The starting design was a 64-residue minibinder laid across the bacterial endoribonuclease YbeY, with its first helix against a hydrophobic face and its first strand paired with a target strand.

Target sequence: MITVKKLAKTPLPAIPLQPIAEAVFGSNYELSLVICGDKLSRQLNRAWRGKDRPANVLSFPLDKTMGEIFINARRIKSEAKKLNQTARARYLHLFIHGLLHLKGLDHGSRMDKQEQQLLAKWSNEKYHYRTRYRDGGDSRSRR

Starting binder: MEEFDDDDEDKELLEFLKRMFKAFEKGPKKIRVYDSDGDSRDASKEMVSKFFEEVMRRLAEKEE

All structures and binding outcomes here were predicted computationally, and none was measured in an assay.

The binder's first helix covered target Leu7, Leu40, Leu44 and Phe60. Binder Met20, Val33, Met47 and Phe51 gathered around target Trp48, while an acidic binder loop faced target Arg49, Lys51 and Arg53. Each candidate was built on the baseline, the best design so far, which was initially this one.

With p.Lys29Thr, predicted binding held steady. Binder Lys29 had hydrogen-bonded to the backbone of target Leu62, whereas the shorter threonine found no lasting partner. That bond seemed dispensable, and the baseline stayed.

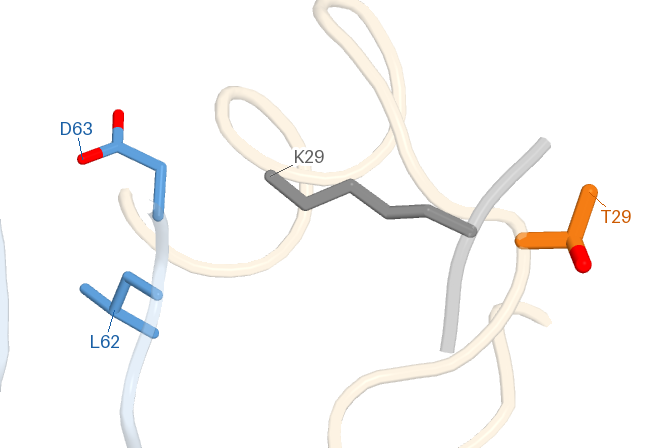
p.Lys29Thr near target Leu62 and Asp63, with the old side chain gray, the new one orange and target residues blue. Throughout, dashed lines are the polar contacts of just the one model drawn; the text goes by what most predictions agree on, which may be fewer bonds.

The changes p.Glu3Asp/p.Glu12Ser/p.Tyr34Phe were expected to leave affinity about intact. Binder Ser12 gave up a salt bridge to target Lys5 but also removed a negative charge near target Glu68. Phenylalanine kept tyrosine's backbone pairing with target Ser59 and its packing on Pro61 and His101, suggesting that the hydroxyl mattered little. Binder position 3 still only grazed target Lys9. Nothing was retained.

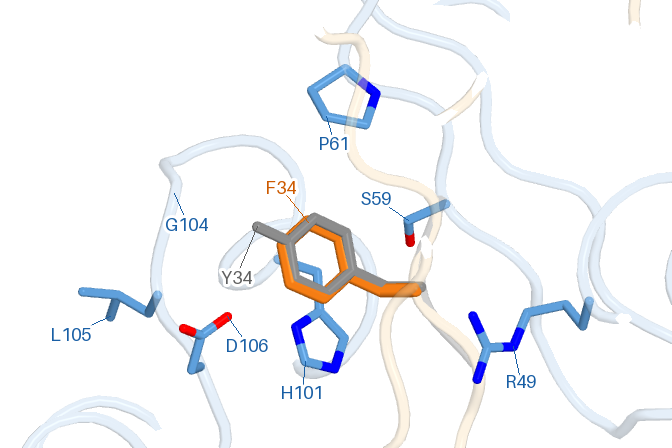
p.Tyr34Phe beside target Ser59, Pro61 and His101.

Carrying p.Tyr34Trp, the binder roughly matched the baseline in predicted binding. The larger ring preserved the old contacts, reached target Gly104 and hydrogen-bonded to target Asp106. The site apparently accepted different aromatic rings without rewarding extra reach, and tyrosine stayed.

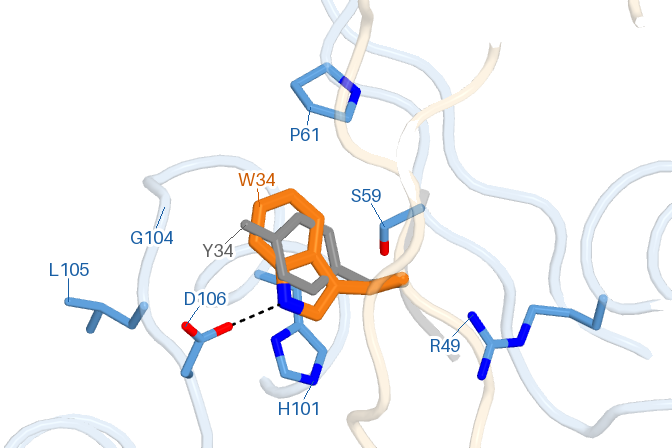
p.Tyr34Trp among target Pro61, His101, Gly104 and Asp106.

Following p.Asp35Tyr/p.Met47Trp/p.Val48Leu, the binder was predicted to bind about as tightly as before. Binder Tyr35 traded salt bridges with target Arg49 and Lys51 for packing on Trp48, Arg49 and Leu58. Both enlarged residues in the second helix still rested on target Trp48. Gains and losses may have cancelled, and the baseline stood.

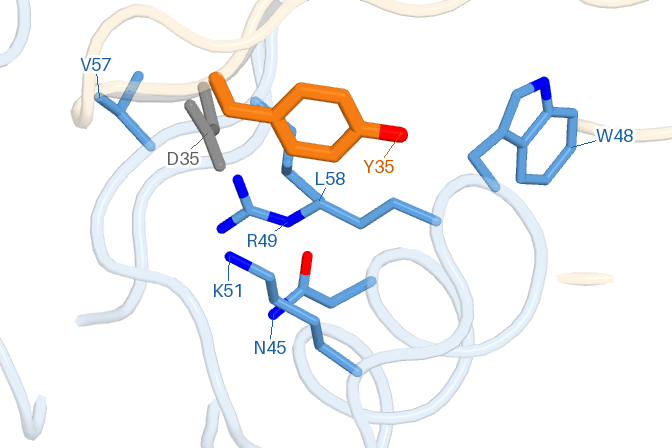
p.Asp35Tyr beside target Trp48, Arg49, Lys51 and Leu58.

Introducing p.Glu2Asp/p.Asp35Ala increased predicted affinity. Where glutamate had lacked a steady partner, binder Asp2 formed a hydrogen bond to target Thr10 and a salt bridge to target Arg74. Alanine surrendered the salt bridges of binder Asp35 but still packed on target Arg49, which gained binder Asp37 as a partner while losing its bridge to binder Asp39. Neither change could be credited alone, and the pair entered the baseline.

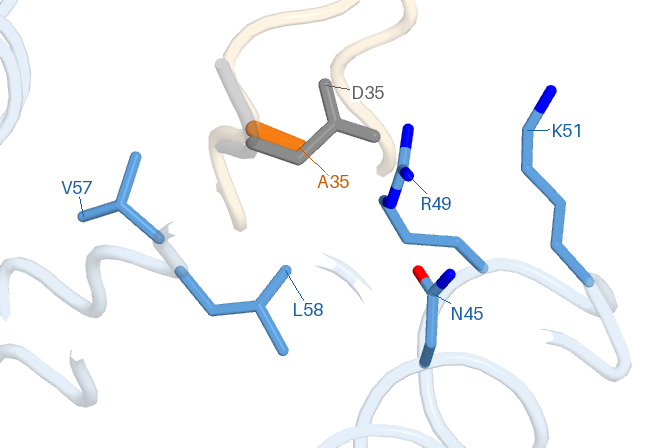
p.Asp35Ala near target Arg49 and Lys51.

Placed in this baseline, p.Arg32Tyr shifted predicted binding sharply for the worse and was discarded. Both side chains merely brushed target Ser59, Phe60 and Pro61, and a faint contact with target Asp106 disappeared. Those local contacts did not explain so large a drop, although binder Met47 also came away from target Trp48.

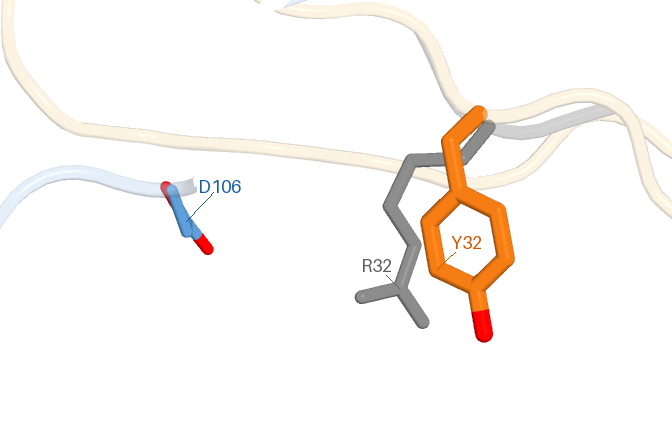
p.Arg32Tyr with target Asp106.

With p.Pro28Gln, predicted binding improved, and the change was kept. Proline had made no steady contact, and glutamine only skimmed target Leu62 and Asp63. The contacts gave no clear reason, though removing proline may have let the binder loop settle differently.

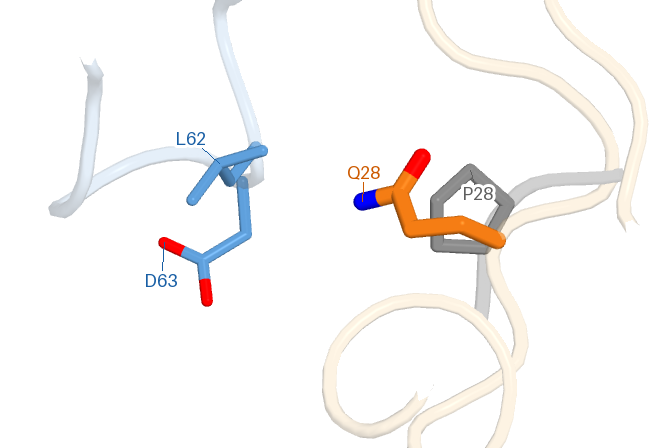
p.Pro28Gln near target Leu62 and Asp63.

The pair p.Asp37Glu/p.Met47Tyr was expected to lower affinity greatly and was dropped. Binder Asp37 had formed salt bridges with target Arg49, Lys51 and Arg53, but glutamate, despite its identical charge, made only a backbone hydrogen bond to Arg49. Binder Tyr47 contacted target Ala47 in place of Trp48. Either loss could have been responsible.

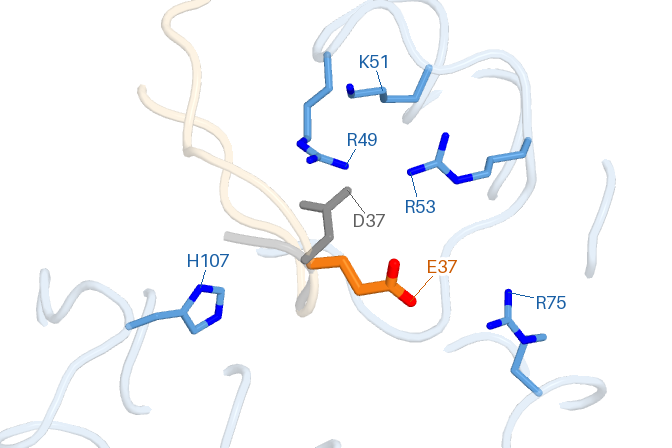
p.Asp37Glu facing target Arg49, Lys51 and Arg53.

Carrying p.Phe4His/p.Glu9Lys/p.Arg32Tyr, the binder formed a far weaker predicted interaction. Binder His4 moved to target Leu7 from phenylalanine's place on Ala8 and Gly37. Binder Lys9 hydrogen-bonded to target Gln43 but brought positive charge near target Lys39. Because p.Arg32Tyr had been very costly alone, the other changes could not be judged, and none was kept.

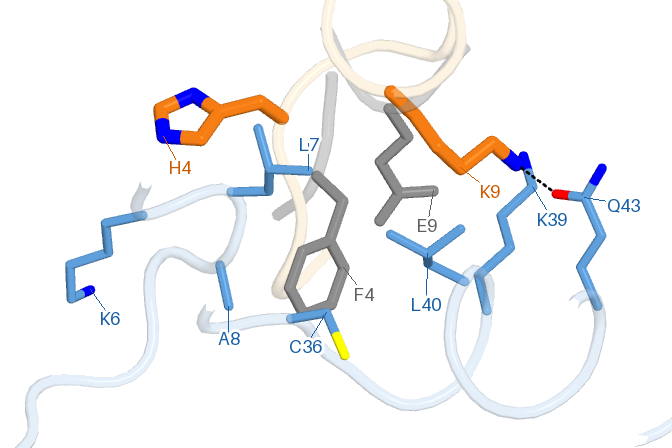
p.Phe4His/p.Glu9Lys near target Leu7, Ala8, Lys39 and Gln43.

Following p.Met47Ile, the binder was predicted to bind much less tightly. Methionine had packed on target Trp48, whereas isoleucine just grazed target Ala47. The shorter, branched side chain probably could not reach the indole ring. This fitted the earlier candidates, in which tryptophan kept that contact and was tolerated while tyrosine lost it. Methionine stayed.

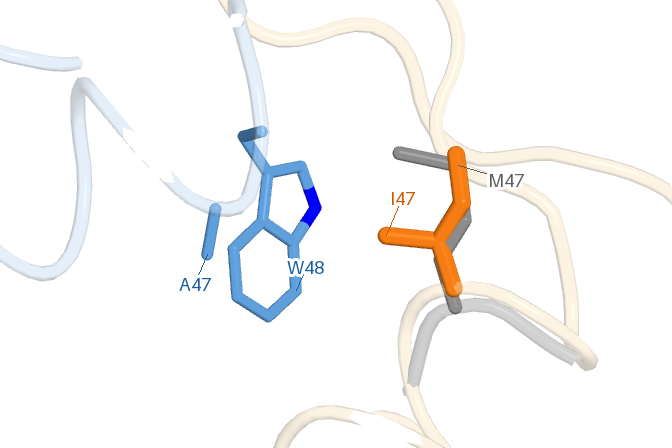
p.Met47Ile beside target Ala47 and Trp48.

Introducing p.Asp37Trp decreased predicted affinity. Tryptophan packed on target Arg53 but could not replace aspartate's salt bridges, and binder Asp39 lost target Lys51 as well. Together with the glutamate candidate, this suggested that the basic patch favored a short, precisely placed acid. Aspartate remained.

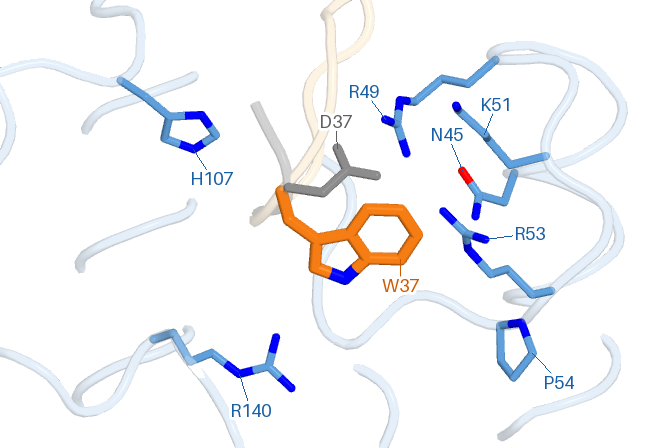
p.Asp37Trp facing target Arg49, Lys51 and Arg53.

The set p.Ile31Phe/p.Arg32Val/p.Tyr34Thr shifted predicted binding steeply downward and was rejected. Binder positions 31 and 34 both stopped packing on target Pro61, although Thr34 kept the backbone pairing with target Ser59. Strand pairing alone seemed insufficient, but the loss of binder Arg32, whose replacement again made only faint contact, may also have contributed.

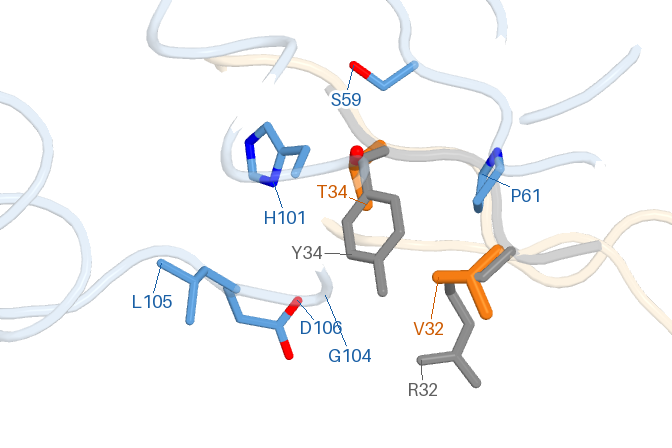
p.Arg32Val/p.Tyr34Thr along target Ser59, Pro61 and His101.

With p.Leu13Phe/p.Leu17Lys/p.Arg41Lys, predicted binding deteriorated, so the baseline stood. Binder Phe13 extended leucine's contact with target Leu40 to Gln43, Leu44 and Ala47. However, binder Lys17 largely lost leucine's packing on target Trp48, and binder Lys41 lacked arginine's hydrogen bond to the target Arg49 backbone. Putting a charge beside the hydrophobic core of the interface was one plausible cost.

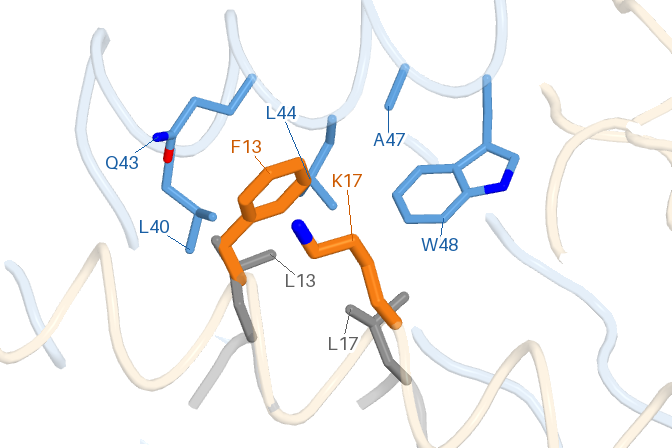
p.Leu13Phe/p.Leu17Lys against target Leu40, Leu44 and Trp48.

The changes p.Glu12Trp/p.Gly38Glu/p.Arg41Phe were expected to lower affinity and were not retained. Binder Trp12 packed on target Lys5 as well as Leu7 and Val34, and binder Glu38 added salt bridges to target Arg49 and Arg53. Binder Phe41 reached target Trp48 but lost the hydrogen bond to the Arg49 backbone. That loss, or removing a flexible glycine, may have outweighed the new contacts.

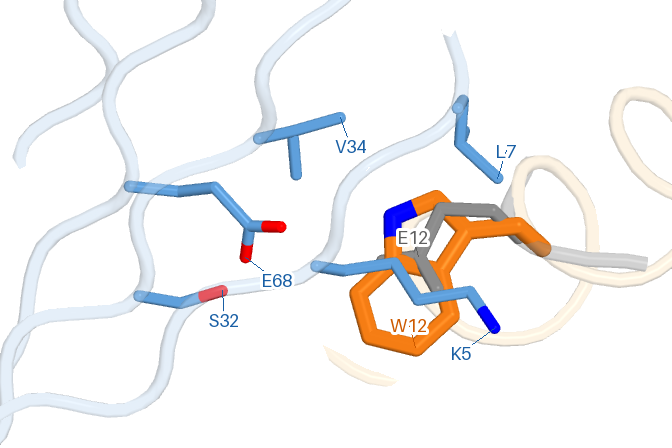
p.Glu12Trp beside target Lys5, Leu7 and Val34.

Carrying p.Glu3Asp/p.Phe16Asn/p.Val48Ala, the binder formed a stronger predicted interaction and became the baseline. Binder Asn16 kept phenylalanine's packing on target Leu44, Phe60 and Phe70 while adding hydrogen bonds to target Trp48 and Glu68, so an amide seemed to suit this partly polar site. Binder Asp3 now hydrogen-bonded to target Lys9 and Thr10, which it had not done in its earlier candidate, and binder Ala48 still touched target Trp48. The individual contributions remained unresolved.

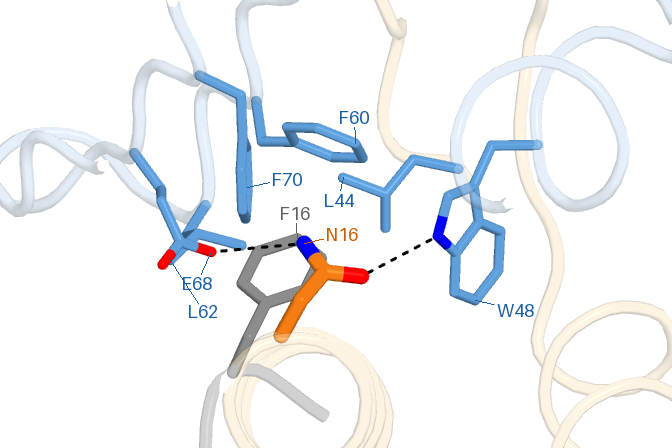
p.Phe16Asn among target Leu44, Trp48, Phe60, Glu68 and Phe70.

Following p.Arg41Asp, the binder was predicted to bind far less tightly, and arginine stayed. Aspartate gained a salt bridge to target Arg49 but lost the hydrogen bond to its backbone, as lysine and phenylalanine had. Binder Asp37 also lost its bridges to target Arg49 and Arg53. An apparently complementary charge had perhaps disrupted a better network.

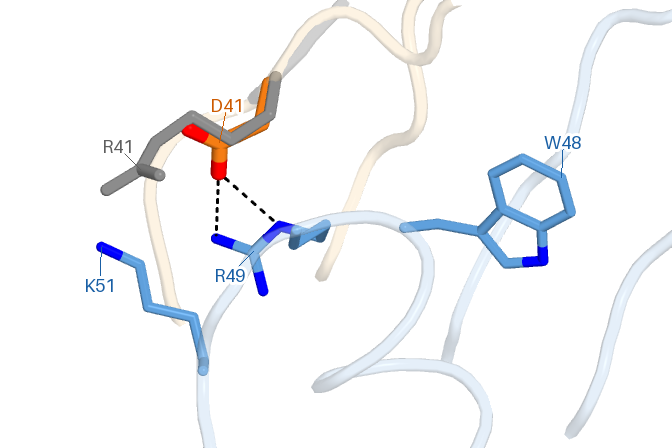
p.Arg41Asp near target Trp48, Arg49 and Lys51.

Introducing p.Glu9Met greatly decreased predicted affinity and left the binder without a reliable pose, so it was discarded. Binder Glu9 had packed on target Leu40 and hydrogen-bonded to the target Gly37 backbone. Methionine, like lysine earlier, lacked the carboxylate that probably secured this end of the helix.

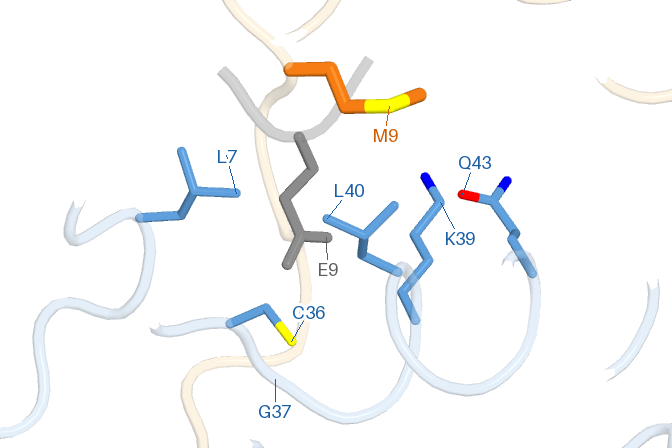
p.Glu9Met near target Gly37, Lys39 and Leu40.

The pair p.Leu13Ile/p.Arg41Asp shifted predicted binding strongly for the worse and was rejected. Binder Leu13 had packed on target Leu40, Gln43 and Leu44, but the new contacts could not be read because the pose was uncertain. Since p.Arg41Asp was already damaging alone, isoleucine's share was unknown.

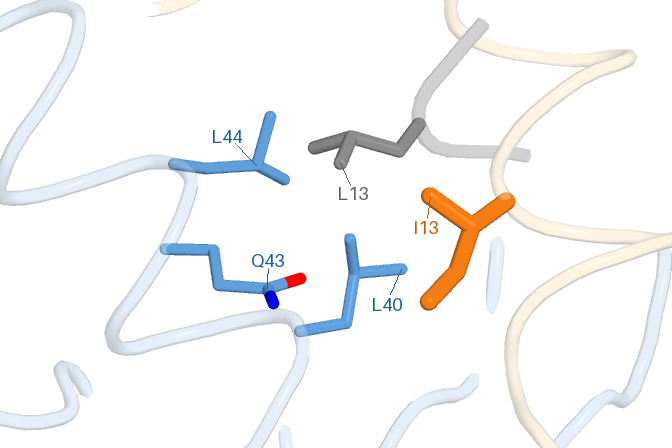
p.Leu13Ile beside target Leu40, Gln43 and Leu44.

With p.Glu12Arg, predicted binding deteriorated severely, and no trustworthy pose emerged. Binder Glu12 had packed on target Leu7 and Val34 and formed a salt bridge with target Lys5. Serine had been tolerated in an earlier combination, so added bulk or repulsion from Lys5 seemed a likelier cause than loss of the bridge. Glutamate stayed.

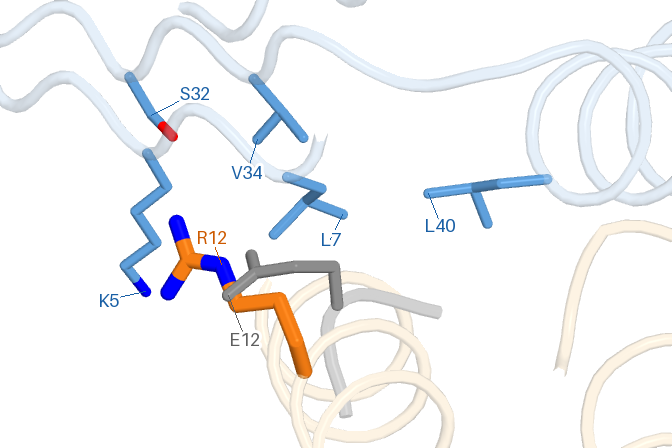
p.Glu12Arg, laid onto the earlier design's pose, near target Lys5, Leu7 and Val34.

The best design overall carried p.Glu2Asp/p.Glu3Asp/p.Phe16Asn/p.Pro28Gln/p.Asp35Ala/p.Val48Ala. Its interface was modelled with confidence, and its predicted binding was far better than that of the starting design.

Final binder: MDDFDDDDEDKELLENLKRMFKAFEKGQKKIRVYASDGDSRDASKEMASKFFEEVMRRLAEKEE

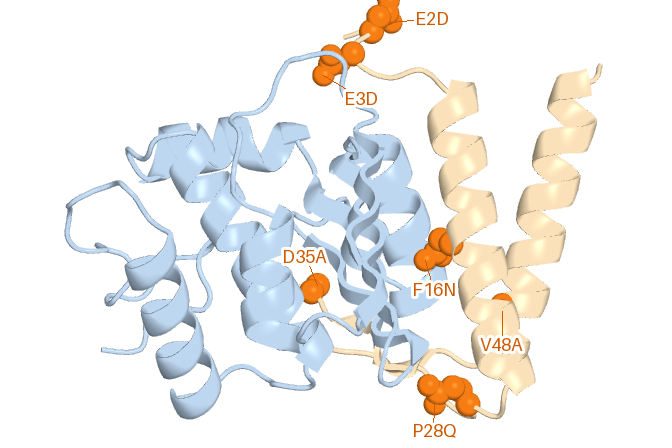
The final complex, with the target pale blue, the binder pale orange and side chains that differ from the start as orange spheres.

The predictions favored a binder that enclosed target Trp48 with nonpolar side chains, notably Met47, supported by Leu17, Met20, Val33 and Phe51. In the binder's first helix, they favored Glu9 beside the target Gly37 backbone and, as part of a combination, Asn16 between target Trp48 and Glu68. Along the binder strand, an aromatic residue at 34 suited target Pro61 and His101, and Arg32 was best kept despite its sparse contacts. At the target's basic patch, the preferred binder residues were the short acid Asp37 and Arg41, which bonded to the Arg49 backbone. The changes to avoid were those that pulled binder position 47 off Trp48, placed arginine near target Lys5, or added contacts at the expense of the network around target Arg49.